Reshaping a nanobody against a four-helix bundle

The target was a four-helix bundle protein from Crocinitomix, or possibly one domain of it.

Target sequence: MNLNKALLQSKIETRYHSRELIKAVFIATENFLKADQEQFGPLLRKKALGISSYLTHGTVKSNVEEQKEDFIIVMGELRELLKLITIANHLGYTSDKDKAIVRLGISTLINSLDKLVILLGGFEPKS

The site lay on its helices. The target's Ile22, Phe26, Ile27 and Leu49 offered hydrophobic surface, among charged residues that included Arg19, Lys23, Glu30 and Arg45. The binder was a 113-residue nanobody, numbered here sequentially along the chain rather than by an antibody scheme.

Starting design: DVQLQASGGGSVQAGGSLRLSCVASQNISDLRAMGWYRQVPGSQRERVALIIDDEIVYAGSVEGRFTISRDNAKNSIYLQMNNLKPEDSAVYYCRAFLGLGYWGQGTQVTVSS

The predicted pose of the binder on its target:
Amino acid sequence: MNLNKALLQSKIETRYHSRELIKAVFIATENFLKADQEQFGPLLRKKALGISSYLTHGTVKSNVEEQKEDFIIVMGELRELLKLITIANHLGYTSDKDKAIVRLGISTLINSLDKLVILLGGFEPKS
Amino acid sequence: DVQLQASGGGSVQAGGSLRLSCVASQNISDLRAMGWYRQVPGSQRERVALIIDDEIVYAGSVEGRFTISRDNAKNSIYLQMNNLKPEDSAVYYCRAFLGLGYWGQGTQVTVSS
């Protein structure tokens, strides 16, 4: 399999993991029904949707450095999402099970992004 | 600030079909997530189907029997319920997410054996 085909397959896989993460975040926040939870529910959902949008934006670029820059930003957003779901869980807004599913989705997407960045390195000239 | 009006509930024999409708007060093309939930007395509301952008999530108990869909021209979402079972009897609620999650009024579905 050539490098171009590997990159395309890795992008498809990474987008799949981002969609799974969105579903996990919406499921984890659907029980945030009361006013004392209102800031966290929308914030978590907005963050997850933004991660997916940013990731898609990066995957359609042709410039290697611009793609890598976008994926580094997405990884930073994923670390923020982990912080937020952890806070929500400590406050009792989400179950331990739902937090664990979201955390697994985050780690899976980060690992997929790391693979994608490595593949992008194959298109760069050596110093 | 999203108002939702659900309809289409009723009584049906097991194996039958019903279609639920939910009309939103604002343009649903601006809503990235909408869905259907149901509740039996004494239980929490449970997710039946949820659309998030192009992704759909069904409860395992309804997959293959229920279909959620959108019609932006009619500003509506639908739940087509086929091969209904007595355990599908519940009050069905539509929901939309615009930051907060907003609920419609419930519509009763009763499936008799």

At the outset, the binder's CDR2 loop lay against the target's Arg19, Ile22, Lys23 and Phe26, while CDR3 reached from Phe26 across to Arg45. Two framework residues, Tyr37 and Arg47, met the target's Glu30. Every structure and binding outcome here was computed, and none was measured. Each trial made one substitution in the binder, starting from the best design so far.

1. We begin in CDR2. After p.Asp53Leu, the binder showed a predicted loss in affinity relative to the starting design. The aspartate had only grazed the target's Leu49, and leucine packed against it. But the pose shifted, and the binder's Ile52 came away from the target's Ile22. The new hydrophobic contact apparently did not pay for the disturbance next door.

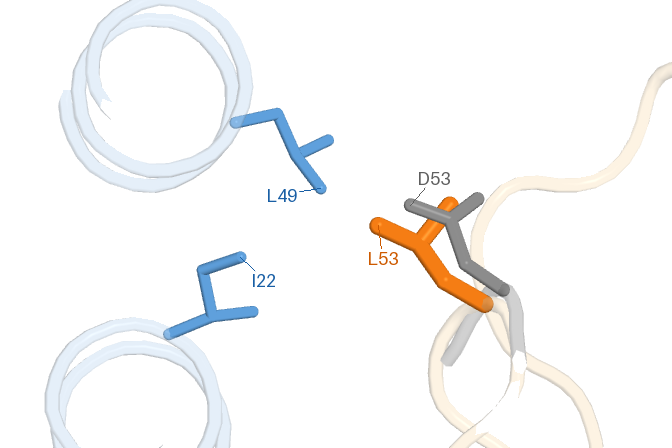
The p.Asp53Leu substitution near Ile22 and Leu49, with the old side chain gray, the new one orange and target residues blue. Only one of the repeated predictions is pictured each time, with dashes for its possible hydrogen bonds; the text counts only contacts that most of the models share.

2. Introduced into CDR3, p.Phe97Pro was a large setback for predicted binding. Phenylalanine had rested against the target's Phe26 and Arg45, whereas the proline variant could not be placed reliably. Proline offers much less reach and constrains the backbone, and either could have mattered.

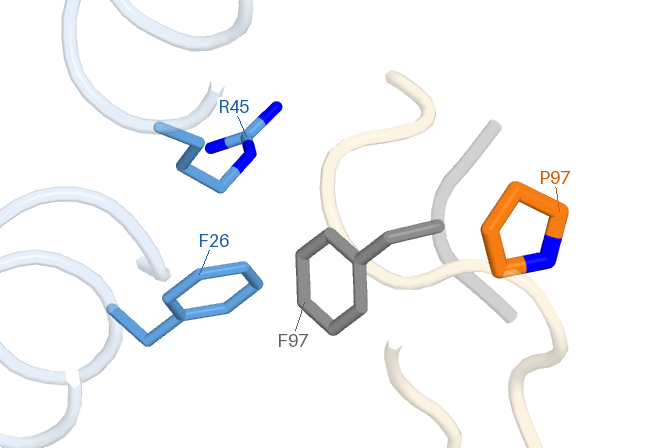
The p.Phe97Pro variant overlaid on the earlier pose, with target Phe26 and Arg45.

3. The p.Leu50Val variant showed far poorer predicted binding. This CDR2 leucine had also leaned on the target's Phe26, and with valine no dependable arrangement emerged. Valine is hydrophobic too, but shorter and branched closer to the backbone, so it may have failed to fill the space.

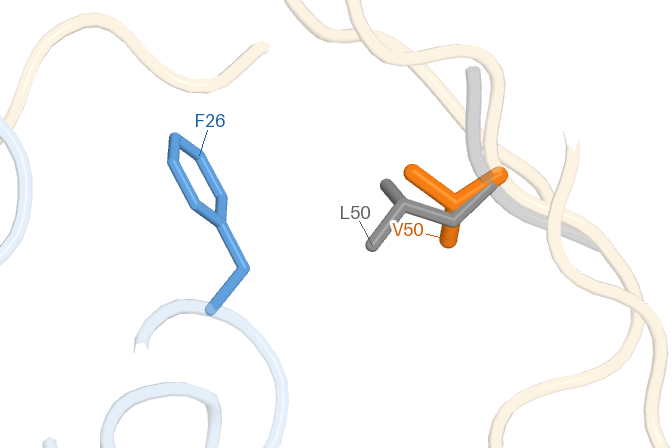
The p.Leu50Val variant overlaid on the earlier pose, with target Phe26.

4. After p.Ile52Asn, predicted affinity fell far below that of the best design so far. Isoleucine, in CDR2, had nestled against the target's Ile22, Lys23 and Phe26. Asparagine left the binding mode uncertain, plausibly because a polar amide gives up water there and gets little in return.

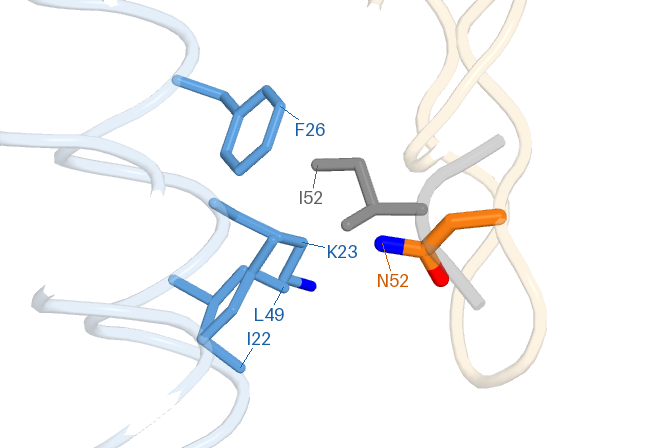
The p.Ile52Asn variant overlaid on the earlier pose, with target Ile22, Lys23, Phe26 and Leu49.

5. Introduced into CDR3, p.Gly99Met was a setback for modelled binding. Glycine had hydrogen-bonded through its backbone to the target's Arg45, and the methionine variant had no trustworthy placement. A long side chain may have crowded this part of the loop.

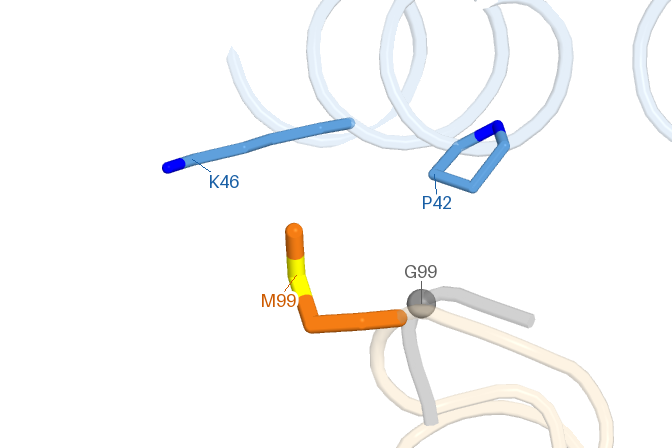
The p.Gly99Met substitution beside target Pro42 and Lys46.

6. The p.Ile52Leu variant showed poorer predicted binding. Leucine touched the same target residues as isoleucine, namely Ile22, Lys23 and Phe26, so the contacts do not explain the loss. The two are isomers, which suggests that the position of the branch mattered.

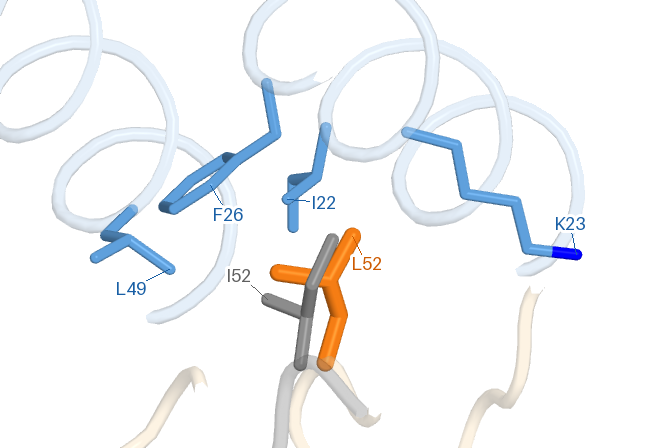
The p.Ile52Leu substitution against target Ile22, Lys23, Phe26 and Leu49.

7. After p.Phe97Leu, the binder was predicted to be about level with the best design so far. Leucine stayed on the target's Phe26 and traded packing on Arg45 for a backbone hydrogen bond. The binder's Leu98 gained contacts with the target's Arg45 and Lys46, while its Tyr37 and Gly99 lost their hydrogen bonds and its Arg95 drew near the like-charged Arg45. Gains and losses seemed to cancel, and the substitution was not kept.

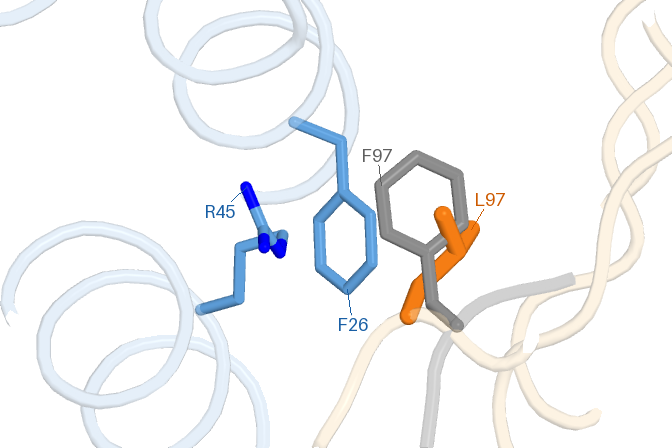
The p.Phe97Leu substitution against target Phe26 and Arg45.

8. Introduced into CDR2, p.Ile52Val was a setback for predicted binding. Valine still packed against the target's Ile22 and Phe26 but no longer reached Lys23. It keeps the branching of isoleucine with one carbon fewer, so size appeared to matter along with shape.

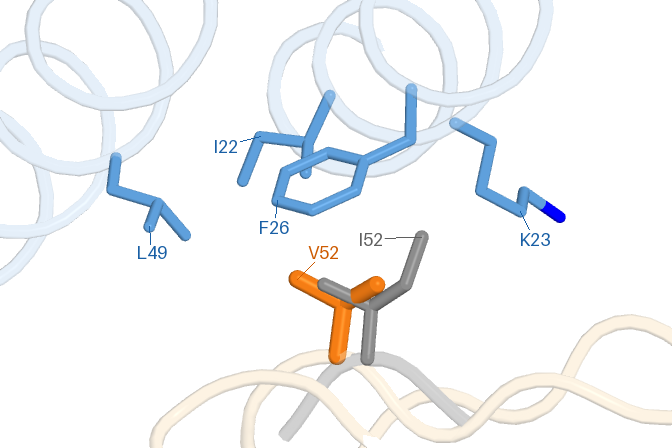
The p.Ile52Val substitution against target Ile22, Lys23, Phe26 and Leu49.

9. The p.Gly99Phe variant showed poorer computed binding. The pose moved, the backbone hydrogen bond to the target's Arg45 disappeared, and the ring found no consistent partner. As with methionine, bulk seemed unwelcome here.

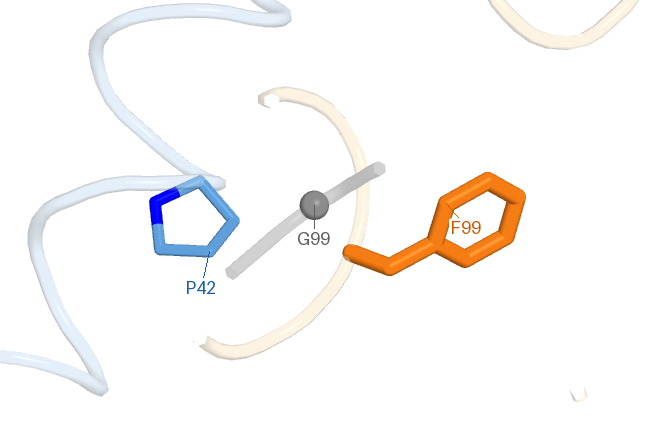
The p.Gly99Phe substitution beside target Pro42.

10. After p.Phe97His, the binder showed a large predicted loss in affinity. Where phenylalanine had packed on the target's Phe26 and Arg45, histidine gave no convincing binding mode. Compare this with leucine, which was tolerated: hydrophobic bulk probably counted for more than having an aromatic ring.

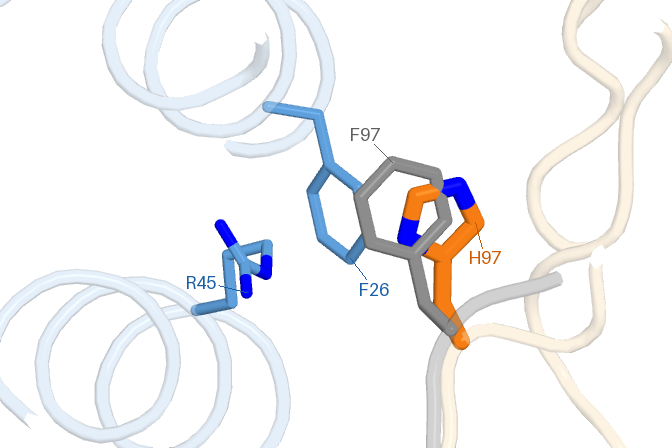
The p.Phe97His substitution with target Phe26 and Arg45.

11. Introduced into CDR2, p.Ile52Thr was a large setback for predicted binding. The complex could not be modelled with confidence once isoleucine's packing on the target's Ile22, Lys23 and Phe26 was removed. Threonine resembles valine with a hydroxyl in place of a methyl, and it fared worse still, again suggesting that this patch disfavored polar groups.

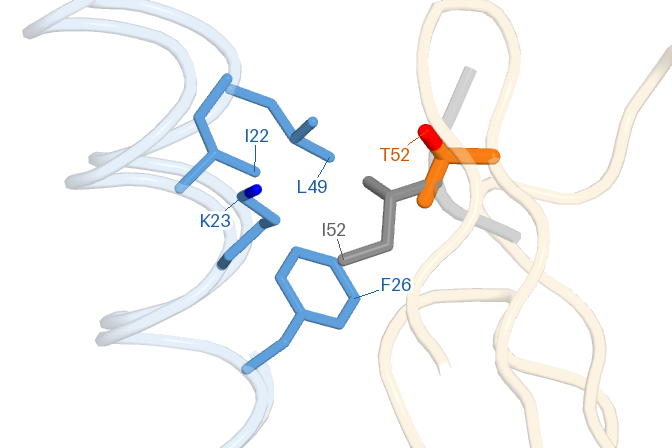
The p.Ile52Thr variant overlaid on the earlier pose, with target Ile22, Lys23, Phe26 and Leu49.

12. The p.Glu55Ile variant showed far better predicted binding and became the best design so far. This CDR2 glutamate had formed salt bridges with the target's Arg19 and Lys23, but sat close to its negatively charged Glu20. Isoleucine packed on Arg19 and Lys23 and added Ile22. The pose shifted, letting the binder's Asp54 take over a salt bridge to Arg19 and its Tyr37 pack on the target's Glu30. There were costs in CDR3: Gly99 lost its hydrogen bond, Leu100 left the target's Pro42, and Arg95 approached the target's Arg45. Arginine and lysine have long hydrocarbon stems, and covering those and Ile22, while removing a repulsion, was probably worth more than the original charge pairs.

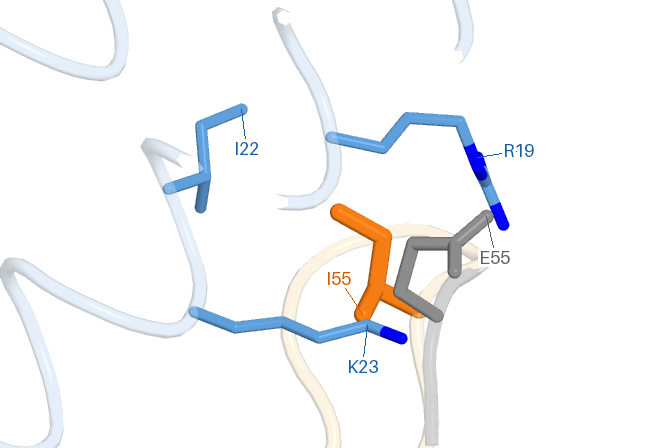
The p.Glu55Ile substitution against target Arg19, Ile22 and Lys23.

13. After p.Phe97Ile, predicted affinity roughly matched that of the best design so far, which stayed in place. In this background, phenylalanine had packed on the target's Phe26, Glu30 and Arg45, with a backbone hydrogen bond to Arg45. Isoleucine retained only the Phe26 packing and that bond. The backbones of the binder's Leu98 and Gly99 now also bonded to Arg45, perhaps making up the difference.

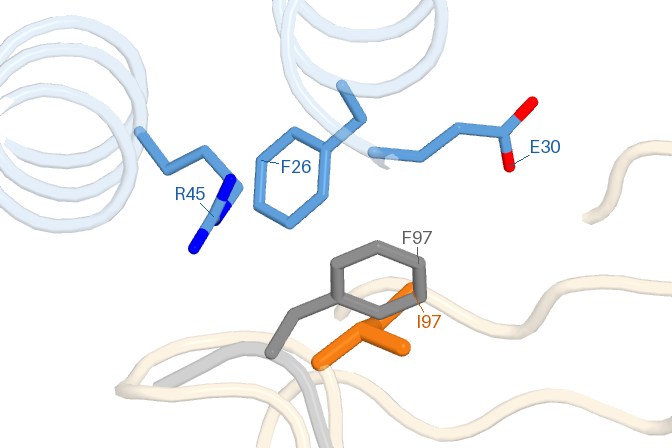
The p.Phe97Ile substitution with target Phe26, Glu30 and Arg45.

14. Introduced into this binder, p.Ile55Asn was a setback for predicted binding. Asparagine hydrogen-bonded to the target's Arg19 and packed against it, but gave up Ile22 and Lys23. The pose shifted and the binder's Asp54 lost its salt bridge. New hydrogen bonds from the binder's Arg32 and Gly99 did not rescue it, supporting the idea that position 55 did best with a hydrophobic side chain.

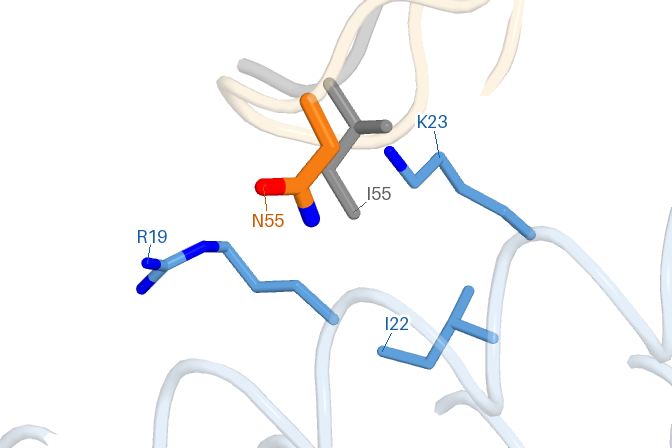
The p.Ile55Asn substitution with target Arg19, Ile22 and Lys23.

15. The p.Leu98Pro variant showed far poorer modelled binding. This CDR3 leucine had lain against the target's Leu49, and with proline the binder's position became uncertain. Besides removing that side chain, proline may have bent the loop away from a workable shape.

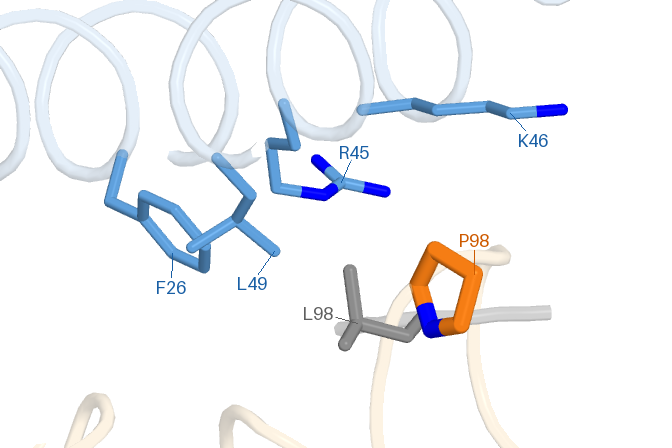
The p.Leu98Pro substitution with target Phe26, Arg45, Lys46 and Leu49.

16. After p.Arg95Lys, the binder showed roughly the same predicted affinity as the best design so far, and arginine was retained. At the base of CDR3, it had packed on the target's Glu30 and hydrogen-bonded to its backbone, while lying near the like-charged Arg45. Lysine only brushed the target's Glu30 and Asp36. Escaping the repulsion may have offset the lost bond.

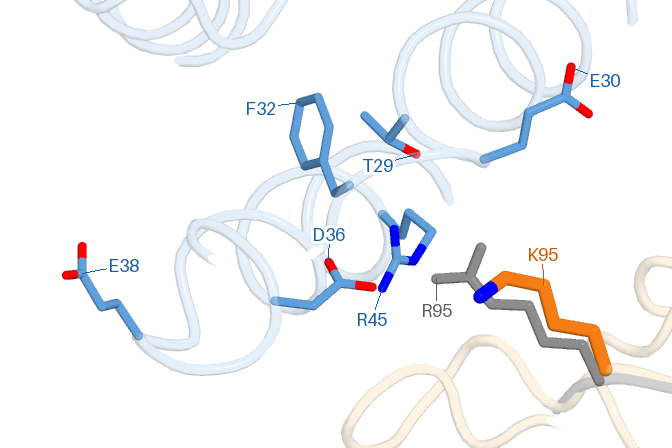
The p.Arg95Lys substitution near target Glu30, Asp36 and Arg45.

17. Introduced into CDR3, p.Gly101Ser was an improvement for predicted binding and was carried forward. Glycine had grazed the target's Glu38, and serine made only faint contact with Leu33, Glu38 and Arg45. Elsewhere, the binder's Gly99 regained its hydrogen bond to the target's Arg45 and its Arg95 moved clear of that charge, although Tyr37 and Leu98 lost some packing. The benefit was probably indirect, through the shape of the loop.

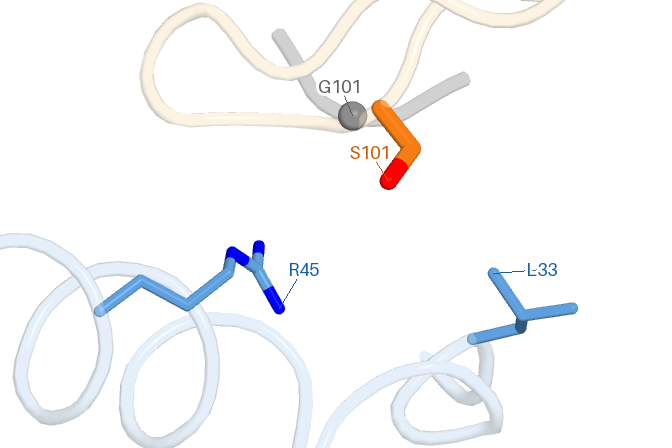
The p.Gly101Ser substitution near target Leu33 and Arg45.

18. The p.Ser101Asp variant showed better predicted binding again and became the best design so far. Aspartate swapped serine's faint contacts for an equally faint one with the target's Gln37. The binder's Phe97 gained packing on the target's Glu30 and a backbone bond to Arg45, and its Ile52 reached the target's Leu49. The binder's Arg32 and Leu100 lost contacts. A negative charge might suit the neighborhood of Arg45, but no salt bridge appeared, so an indirect effect again seemed likely.

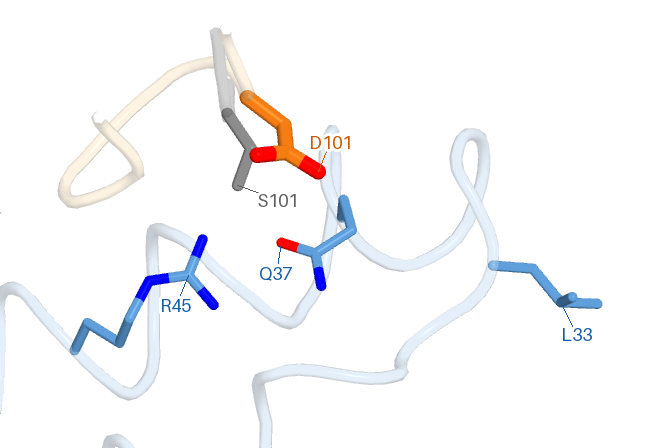
The p.Ser101Asp substitution near target Leu33, Gln37 and Arg45.

19. After p.Gly99Ala, predicted affinity stayed about level with the best design so far, and glycine was kept. Alanine lost the backbone hydrogen bond and only skimmed the target's Pro42, Arg45 and Lys46, while the binder's Ile52 slipped off Leu49. That bond was apparently dispensable here, so the earlier losses with methionine and phenylalanine more likely reflected their size.

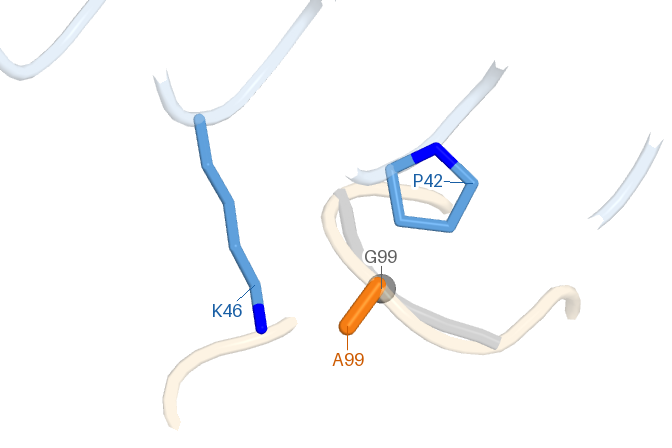
The p.Gly99Ala substitution beside target Pro42 and Lys46.

The best design overall came from trial 18. It differed from the start by p.Glu55Ile and p.Gly101Asp, the latter reached by way of serine. Its predicted binding was far better than the starting design's, and its interface was modelled with confidence.

Final design: DVQLQASGGGSVQAGGSLRLSCVASQNISDLRAMGWYRQVPGSQRERVALIIDDIIVYAGSVEGRFTISRDNAKNSIYLQMNNLKPEDSAVYYCRAFLGLDYWGQGTQVTVSS

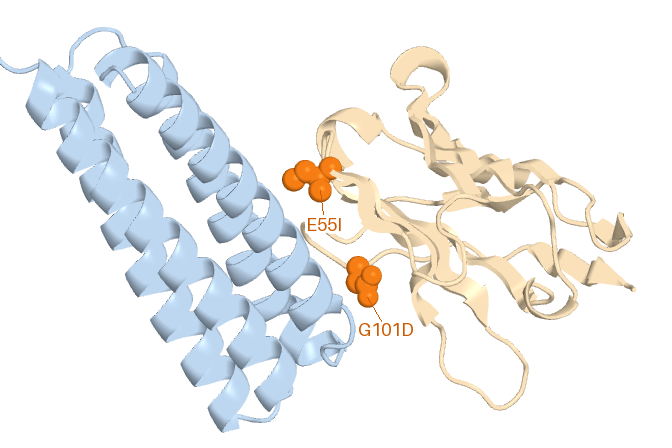
The final complex, with the target pale blue, the binder pale orange and the side chains that differ from the start as orange spheres.

So what did this target want? The predictions favored hydrophobic cover over its Ile22, Phe26 and Leu49 and the stems of Arg19 and Lys23. In the binder, that meant isoleucine at 52, where even close relatives lost ground, isoleucine at 55, and phenylalanine, leucine or isoleucine at 97. Leucine was preferred to valine at 50 and to proline at 98.

Polar contacts surrounded that core in the final model. The binder's Asp54 paired with the target's Arg15 and Arg19, and the backbone of binder residues 97 to 99 bonded to the target's Arg45. The binder's Tyr37 and Arg47, neither of which was varied, held the target's Glu30 together with Arg95, where lysine did about as well. The predictions also favored glycine or alanine at 99, and aspartate, followed by serine, at 101. They disfavored polar side chains at 52, 55 and 97, proline at 97 or 98, leucine at 53, and bulk at 99.